Q: What is the target, and where does the binder sit?

A: It is the copper chaperone CopZ from Sporomusa, possibly a single domain. The binder, a nanobody, is modelled against a largely hydrophobic patch spanning strands, a helix and neighbouring loops.

Q: Here is the target: MGPRYMIDNSKINFTLTVEGMTCEHCKNTVESKIIALYGVDSAVADLATKTLKVDFDPNCITLRDIMAAISEEGYSADL

And the starting nanobody, our first incumbent: QVQLVETGGGLVQAGGSLRLSCATSGFTDGIYLMGWYRQAPGKERELVASIINYGRTKYADSVKGRFTISRDNAKNTISLEMNSLKPDDTAVYYCNIGDLFNGELSNWGQGTQVTVSS

Backbone model:
């Protein structure tokens, strides 16, 4: 537990490209998986743009972890 | 472990300007949150300005319109241009960088002192 960002503000908002989300069930699956991760405050997918917007705490979780979780559900995430 | 060196601090009169620089090394590819932070005596370290992926920037309300963060990828530097300085800007300024993909965070250095006299 070394020094981290001394972030006195909100989580980081980052947008990923997620391929394979073709319906509301797909969107809900991805959103539900990612919001359940420790350190994630919100996860909102958009089918039209093929994106996932995530608010997360970089002291708790990495983009690698988030992308791996998307892959576990069978979707392909890109930065 | 990433090493960061802050330079450019000094003593300046209110209304003056300074440009801080942060030399970055050990980074190649990735998604980075890069920022300038400051700490005045008796206060917690606070975010002043940050820049992330694709040039998105964020500023503390107290410095908006006066400070500008920028990155020069060719020189591997992060700069903070500070204009219209006020005595309340007096603090030690630190740069920091974190790899959002791998979770590798830099340690805090000694910083650079900025003192604004009235």
């Amino acid at each position: 537990m070394g020094p981290r960002y001394m972030i006195d503000n909100s989580k980081i908002n980052f947008t990923l490209t997620v391929e394979g989300m073709t319906c509301e069930h797909c969107k809900n699956t991805v959103e539900s998986k990612i919001i359940a991760l420790y350190g994630v405050d919100s996860a909102v997918a958009d089918l039209a743009t093929k994106t996932l917007k995530v608010d997360f705490d970089p002291n708790c979780i990495t983009l690698r972890d988030i992308m791996a979780a998307i892959s576990e559900e069978g979707y392909s995430a890109d930065l | 472990q990433v090493q960061l060196v802050e330079t450019g601090g000094g003593l300046v009169q209110a209304g003056g300007s300074l440009r801080l620089s942060c030399a970055t090394s050990g980074f190649t590819d990735g998604i980075y949150l890069m920022g300038w932070y400051r700490q005045a005596p008796g206060k917690e370290r606070e975010l002043v300005a940050s820049i992330i992926n694709y040039g998105r920037t964020k500023y503390a309300d107290s410095v908006k319109g006066r400070f500008t963060i920028s990155r020069d990828n060719a020189k591997n530097t992060i700069s903070l241009e500070m204009n219209s300085l006020k005595p309340d800007d007096t603090a030690v300024y630190y740069c920091n960088i974190g790899d959002l993909f791998n979770g590798e965070l830099s340690n805090w250095g000694q910083g650079t002192q900025v003192t604004v006299s009235s």

How do they meet?

A: Numbering each chain sequentially, CDR3 residues L100 and F101 make backbone hydrogen bonds with target L63 and R64 in the helix, while CDR1 adds hydrophobic packing. All structures and outcomes here are computed, not measured.

Q: Would G98K+F101G be a step backward for this binder?

A: Yes, predicted binding worsens sharply, with no reliable pose. In CDR3, G98 has no steady contact, but F101 lies against target L63, R64, M67 and L79. Glycine removes that ring and lysine adds bulk and charge, so either could be responsible.

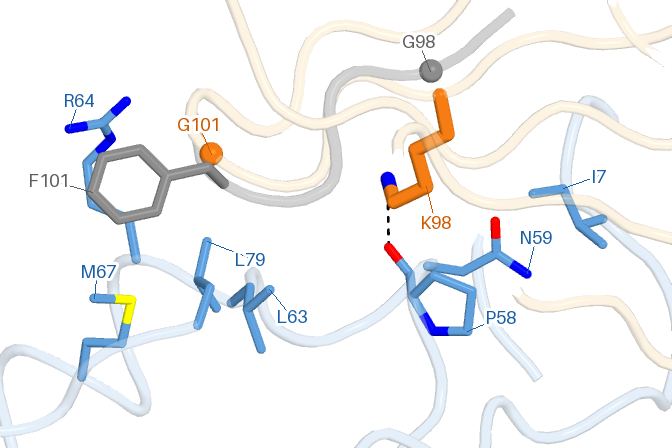
G98K+F101G, with old side chains gray, new ones orange, and target residues including L63, R64 and M67 blue. The close-ups each come from a single predicted structure, whose polar contacts are dashed; only those that persist from model to model count as bonds in the text.

Q: Imagine the incumbent with only R56G+G103N changed. How would its affinity compare?

A: Predicted affinity is lower. In the incumbent, CDR2's R56 hydrogen-bonds to the backbone of target N13, and CDR3's G103 grazes target R4 and T62. The candidate cannot be placed confidently, leaving the cause open.

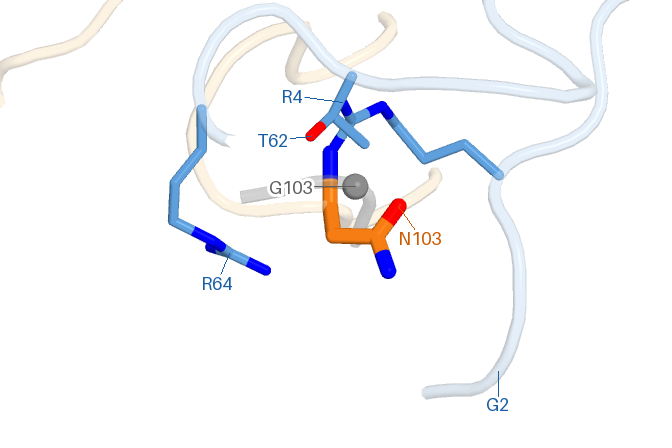
G103N beside target R4, T62 and R64.

Q: Is L33Y+G103H tolerated without loss of affinity?

A: No, a large loss is predicted, and the pose is uncertain. CDR1's L33 normally rests on target I7 and I12. Both mutations introduce rings, which may not fit.

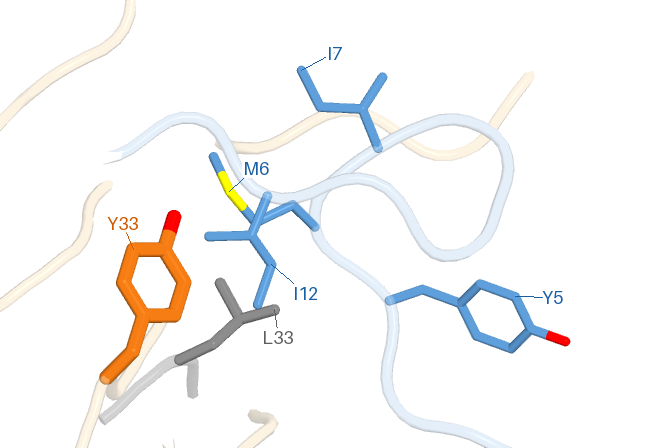
L33Y near target Y5, M6, I7 and I12.

Q: Can you tell me whether L105E damages the interface?

A: No, binding is expected to hold. This CDR3 position keeps touching target R4 and gains packing and a backbone hydrogen bond at target Y5. The extra contacts bring no clear benefit, so the incumbent stays.

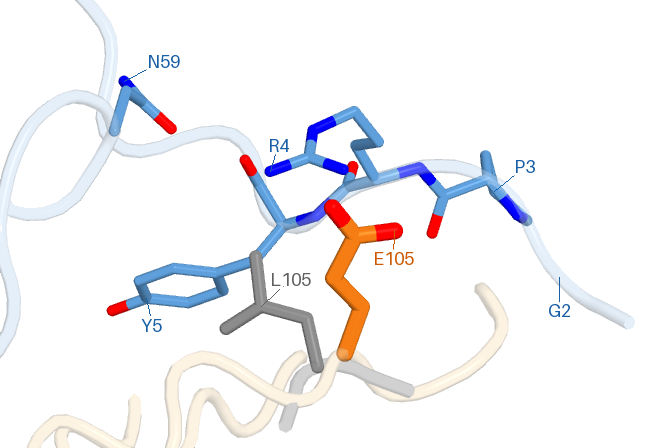
L105E alongside target R4, Y5 and N59.

Q: Pick the word for binding with I31N+G103R: stronger or weaker?

A: Much weaker, as modelled, with no dependable pose. CDR1's I31 nestles against target F14, L63 and L79. Polar asparagine may suit that greasy patch poorly, and arginine may crowd CDR3.

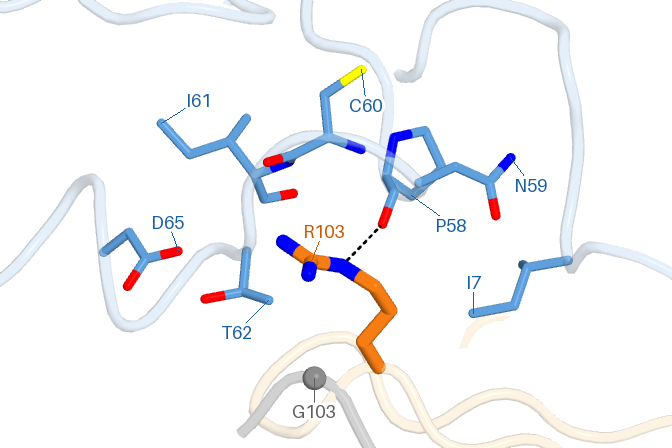
G103R near target N59, T62 and D65.

Q: Would G103Y+L105A be a step backward?

A: Yes, a long one in predicted binding, and the new contacts are unresolved. Alanine shortens the leucine that meets target R4, while tyrosine adds bulk where glycine has little contact.

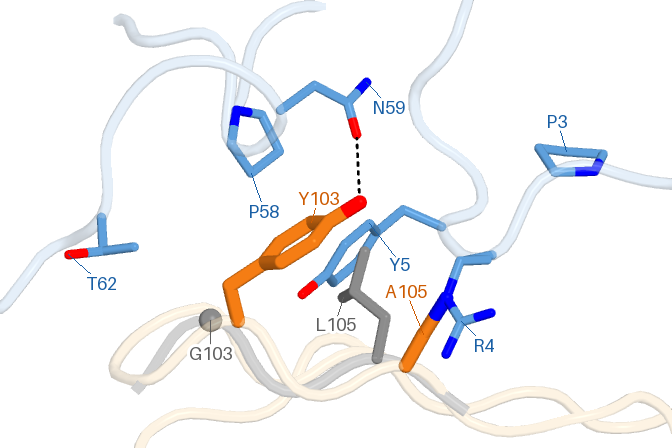
G103Y+L105A with target R4, Y5, P58 and T62.

Q: Imagine I31F+G103Y instead. How would affinity compare?

A: It is predicted to be far lower, without a trustworthy pose. Phenylalanine keeps position 31 hydrophobic but may overfill the space by target F14. Sharing G103Y with the previous candidate casts suspicion on that mutation without isolating it.

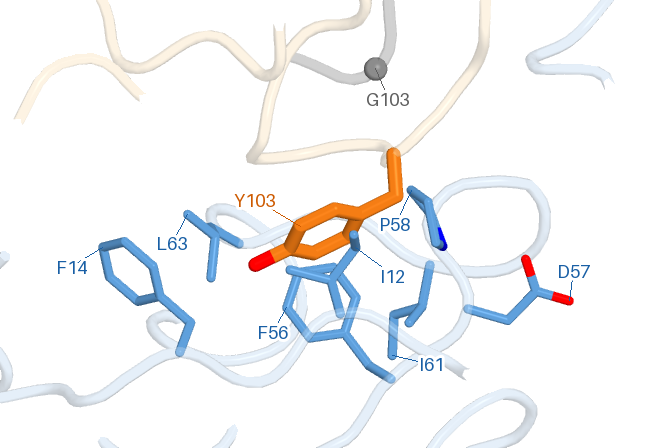
G103Y, laid onto the incumbent's pose, near target F56, P58 and L63.

Q: Is G103S+N107Q tolerated?

A: No, predicted affinity drops, and no clear pose emerges. CDR3's N107 has no lasting contact to lose, and serine is small, so perhaps the loop needs glycine's backbone freedom at 103.

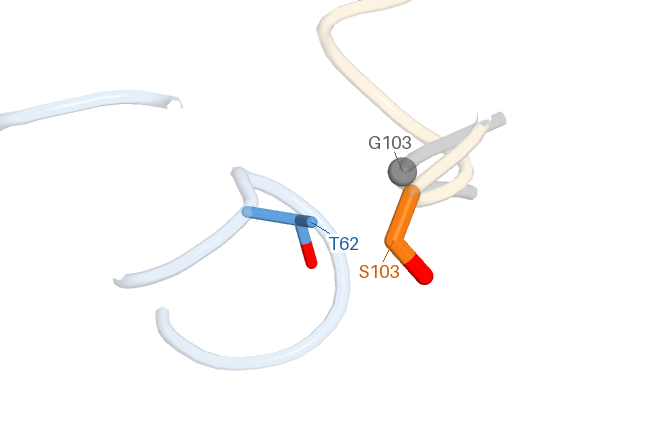
G103S beside target T62.

Q: Does I31L+F101R damage the interface?

A: Yes, binding is expected to suffer badly, and placement becomes uncertain. Arginine puts charge where F101 covers target L63, M67 and L79, close to positive target R64. Leucine's different branching at 31 may also matter.

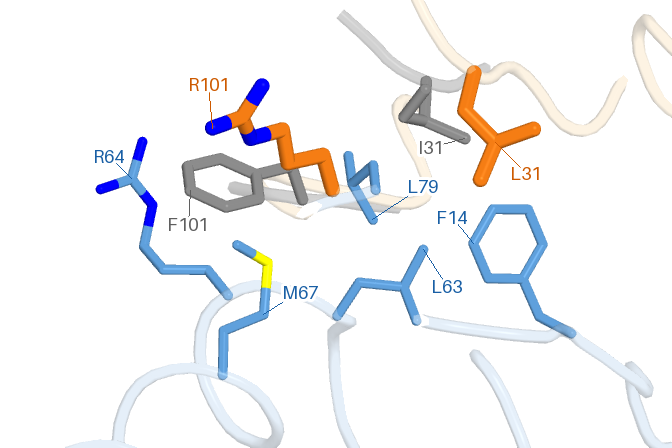
I31L+F101R with target F14, L63, R64 and L79.

Q: Stronger or weaker with G30S+R56S?

A: Stronger, by prediction, and this becomes the incumbent. Position 30 in CDR1 has no steady contact either way, and S56 gives up the hydrogen bond to target N13. The contacts do not explain the gain.

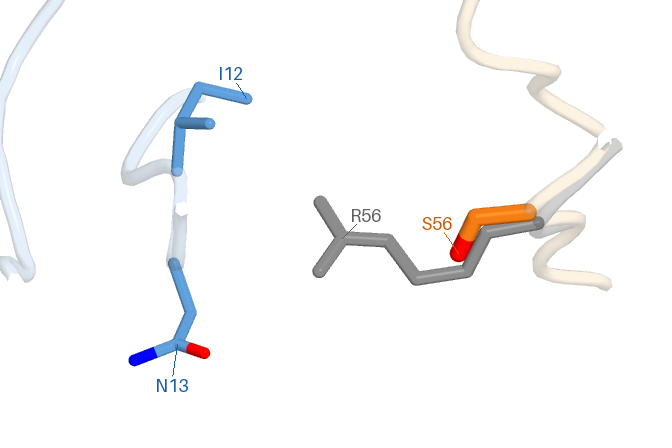
R56S near target I12 and N13.

Q: Would F101D set this new incumbent back?

A: Yes, predicted binding worsens greatly, and no reliable pose remains. Aspartate removes the ring covering target L63, M67 and L79. Burying a charge there probably costs more than any attraction to target R64 repays.

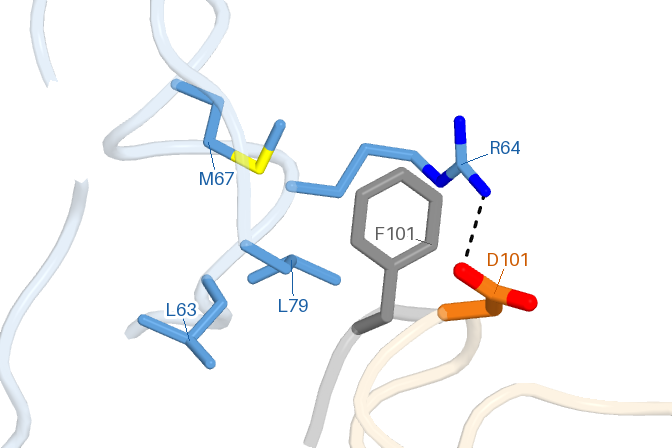
F101D facing target L63, R64, M67 and L79.

Q: Imagine a candidate differing only by L33V+L100Y. How does it compare?

A: Its computed affinity is much lower, its pose unresolved. The incumbent's L33 touches target M6 and I12, while L100 fits among target I12, P58 and L63. Valine may fall short, or tyrosine may be too large.

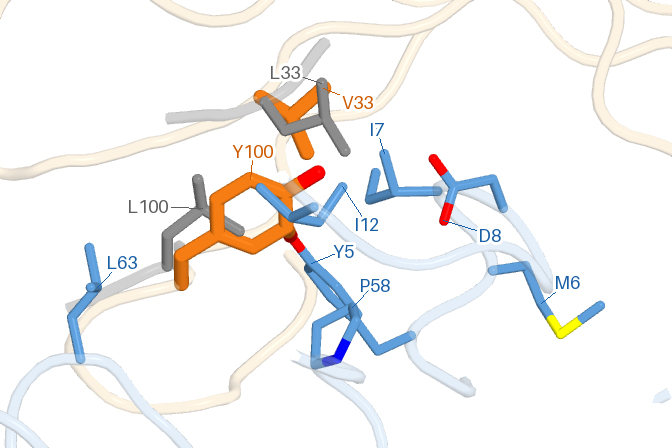
L33V+L100Y with target M6, I12, P58 and L63.

Q: Is F101L+L105E tolerated without loss?

A: Yes, predicted affinity is about unchanged, so the incumbent stays. L101 loses target M67 but keeps the other packing and the backbone hydrogen bonds, suggesting that a ring is unnecessary. Position 105 shifts from target Y5 to R4.

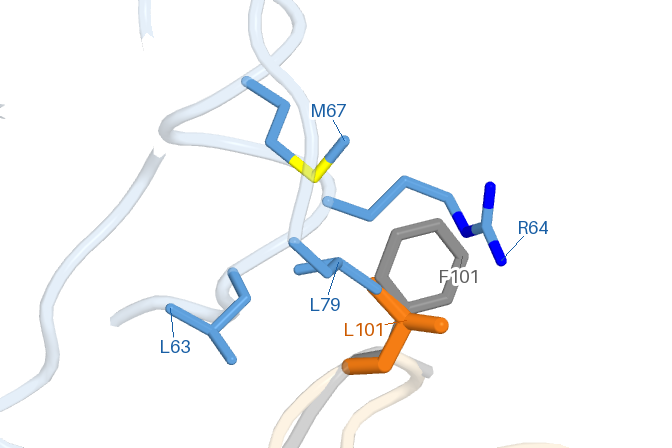
F101L against target L63, R64, M67 and L79.

Q: Can you tell me whether L100M harms the interface?

A: Yes, modelled binding suffers. Methionine keeps the backbone hydrogen bond to target L63 but no longer packs against it, and binder F101 loses its hydrogen bond to target T62. Branched leucine probably seats the loop better.

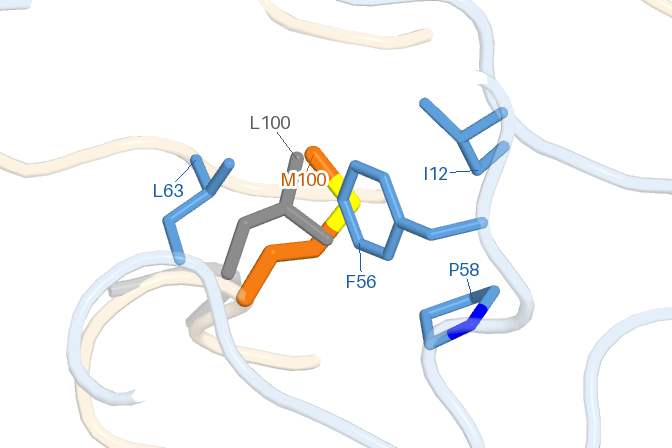
L100M among target I12, F56, P58 and L63.

Q: Which word fits I31A+F101L: stronger or weaker?

A: Stronger in the prediction, so both carry forward. A31 keeps target F14 but lets go of L63 and L79, while L101 still covers those two and loses target M67 and the T62 hydrogen bond. Binder L105 moves to target P58, and framework W108 takes over target Y5. The smaller pair may let the binder settle differently, though neither mutation earns sole credit.

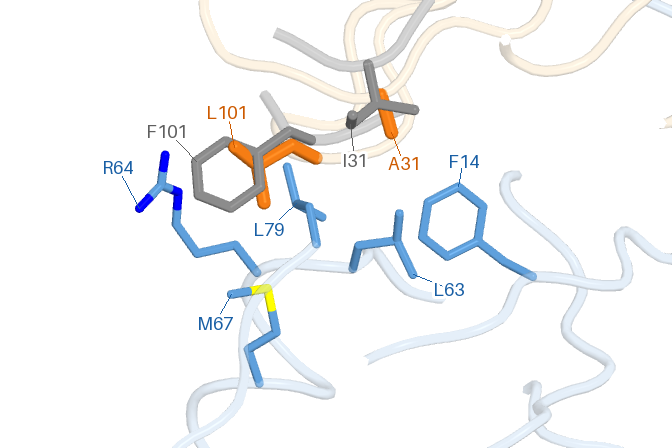
I31A+F101L with target F14, L63, M67 and L79.

Q: Would Y54Q be a step backward?

A: No, a predicted step forward, giving a new incumbent. In CDR2, Y54 has no steady contact, whereas Q54 lies against target F14 and T15 and hydrogen-bonds to the T15 backbone. That grip on the strand seems to outweigh contacts lost by binder I52 and W108.

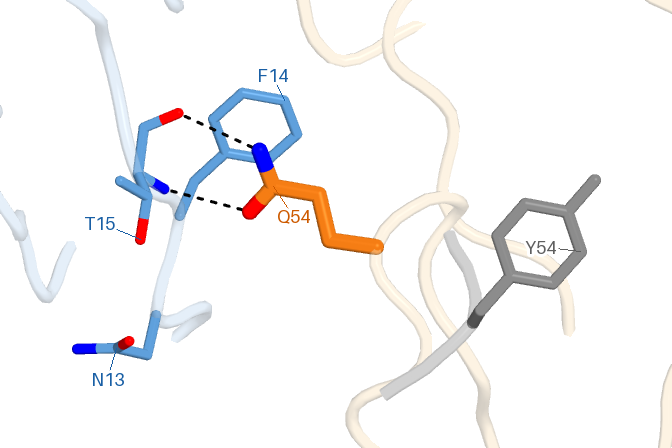
Y54Q by target N13, F14 and T15, with the old binder laid onto the new pose.

Q: Imagine adding I52T+Q54F. How would affinity compare?

A: It is predicted to be lower. F54 keeps target F14 but loses T15, since its ring cannot supply the hydrogen bond. CDR2's I52 brushes target I12, N13 and F14, and threonine only I12, so both mutations may contribute.

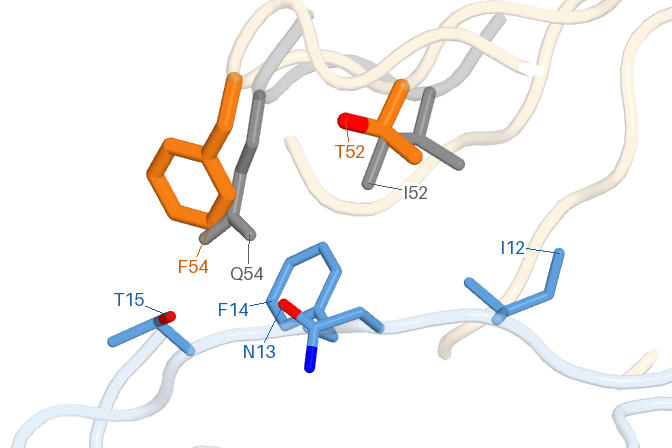
I52T+Q54F along target I12, N13, F14 and T15.

Q: Is D29Y+K58N tolerated?

A: Yes, predicted affinity even improves, and both are kept. Position 29 in CDR1 makes no steady contact before or after. In CDR2, N58 drops lysine's hydrogen bond to the backbone of target K11. Framework W108 regains target Y5 while binder L100 loses target P58, which leaves the gain without a clear explanation.

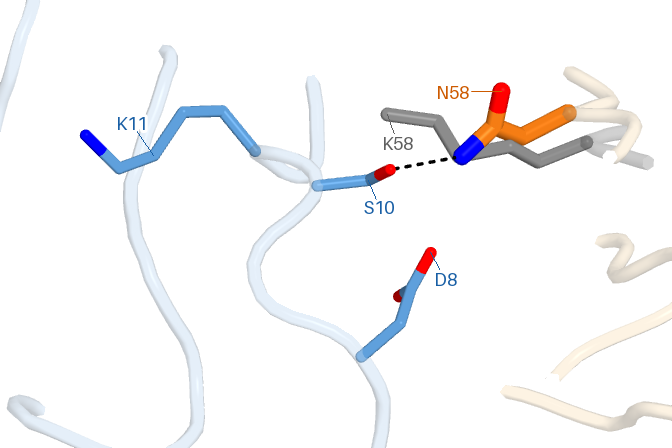
K58N near target D8, S10 and K11.

Q: Which design is best overall?

A: The one carrying D29Y+G30S+I31A+Y54Q+R56S+K58N+F101L, which has a confidently modelled interface and far better predicted binding than the start.

Its sequence: QVQLVETGGGLVQAGGSLRLSCATSGFTYSAYLMGWYRQAPGKERELVASIINQGSTNYADSVKGRFTISRDNAKNTISLEMNSLKPDDTAVYYCNIGDLLNGELSNWGQGTQVTVSS

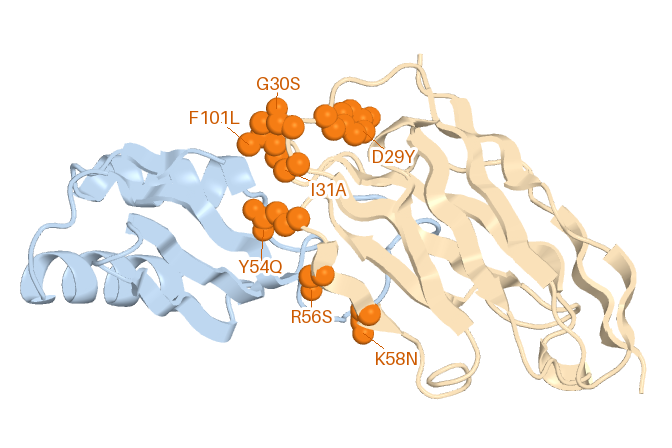
The final complex, with the target pale blue, the binder pale orange and side chains differing from the start as orange spheres.

Q: What does this target want from a binder?

A: The predictions favor a hydrophobic CDR3 anchor, with leucine at 100 and leucine or phenylalanine at 101, whose backbones hydrogen-bond to target L63 and R64. Along the strand, they favor a small A31 on target F14 when paired with L101, L33 on target I12, and a polar Q54 reaching the backbone of target T15. Around this core, binder N102 hydrogen-bonds to target R64, and framework Y37, E44 and W108 meet target I7, R4 and Y5 respectively, E44 through a salt bridge. Position 105 accepts leucine or glutamate.

They disfavor charge at 101 and methionine at 100. Keeping G103 looks prudent, because every candidate replacing it fares worse, though each also carries a second mutation.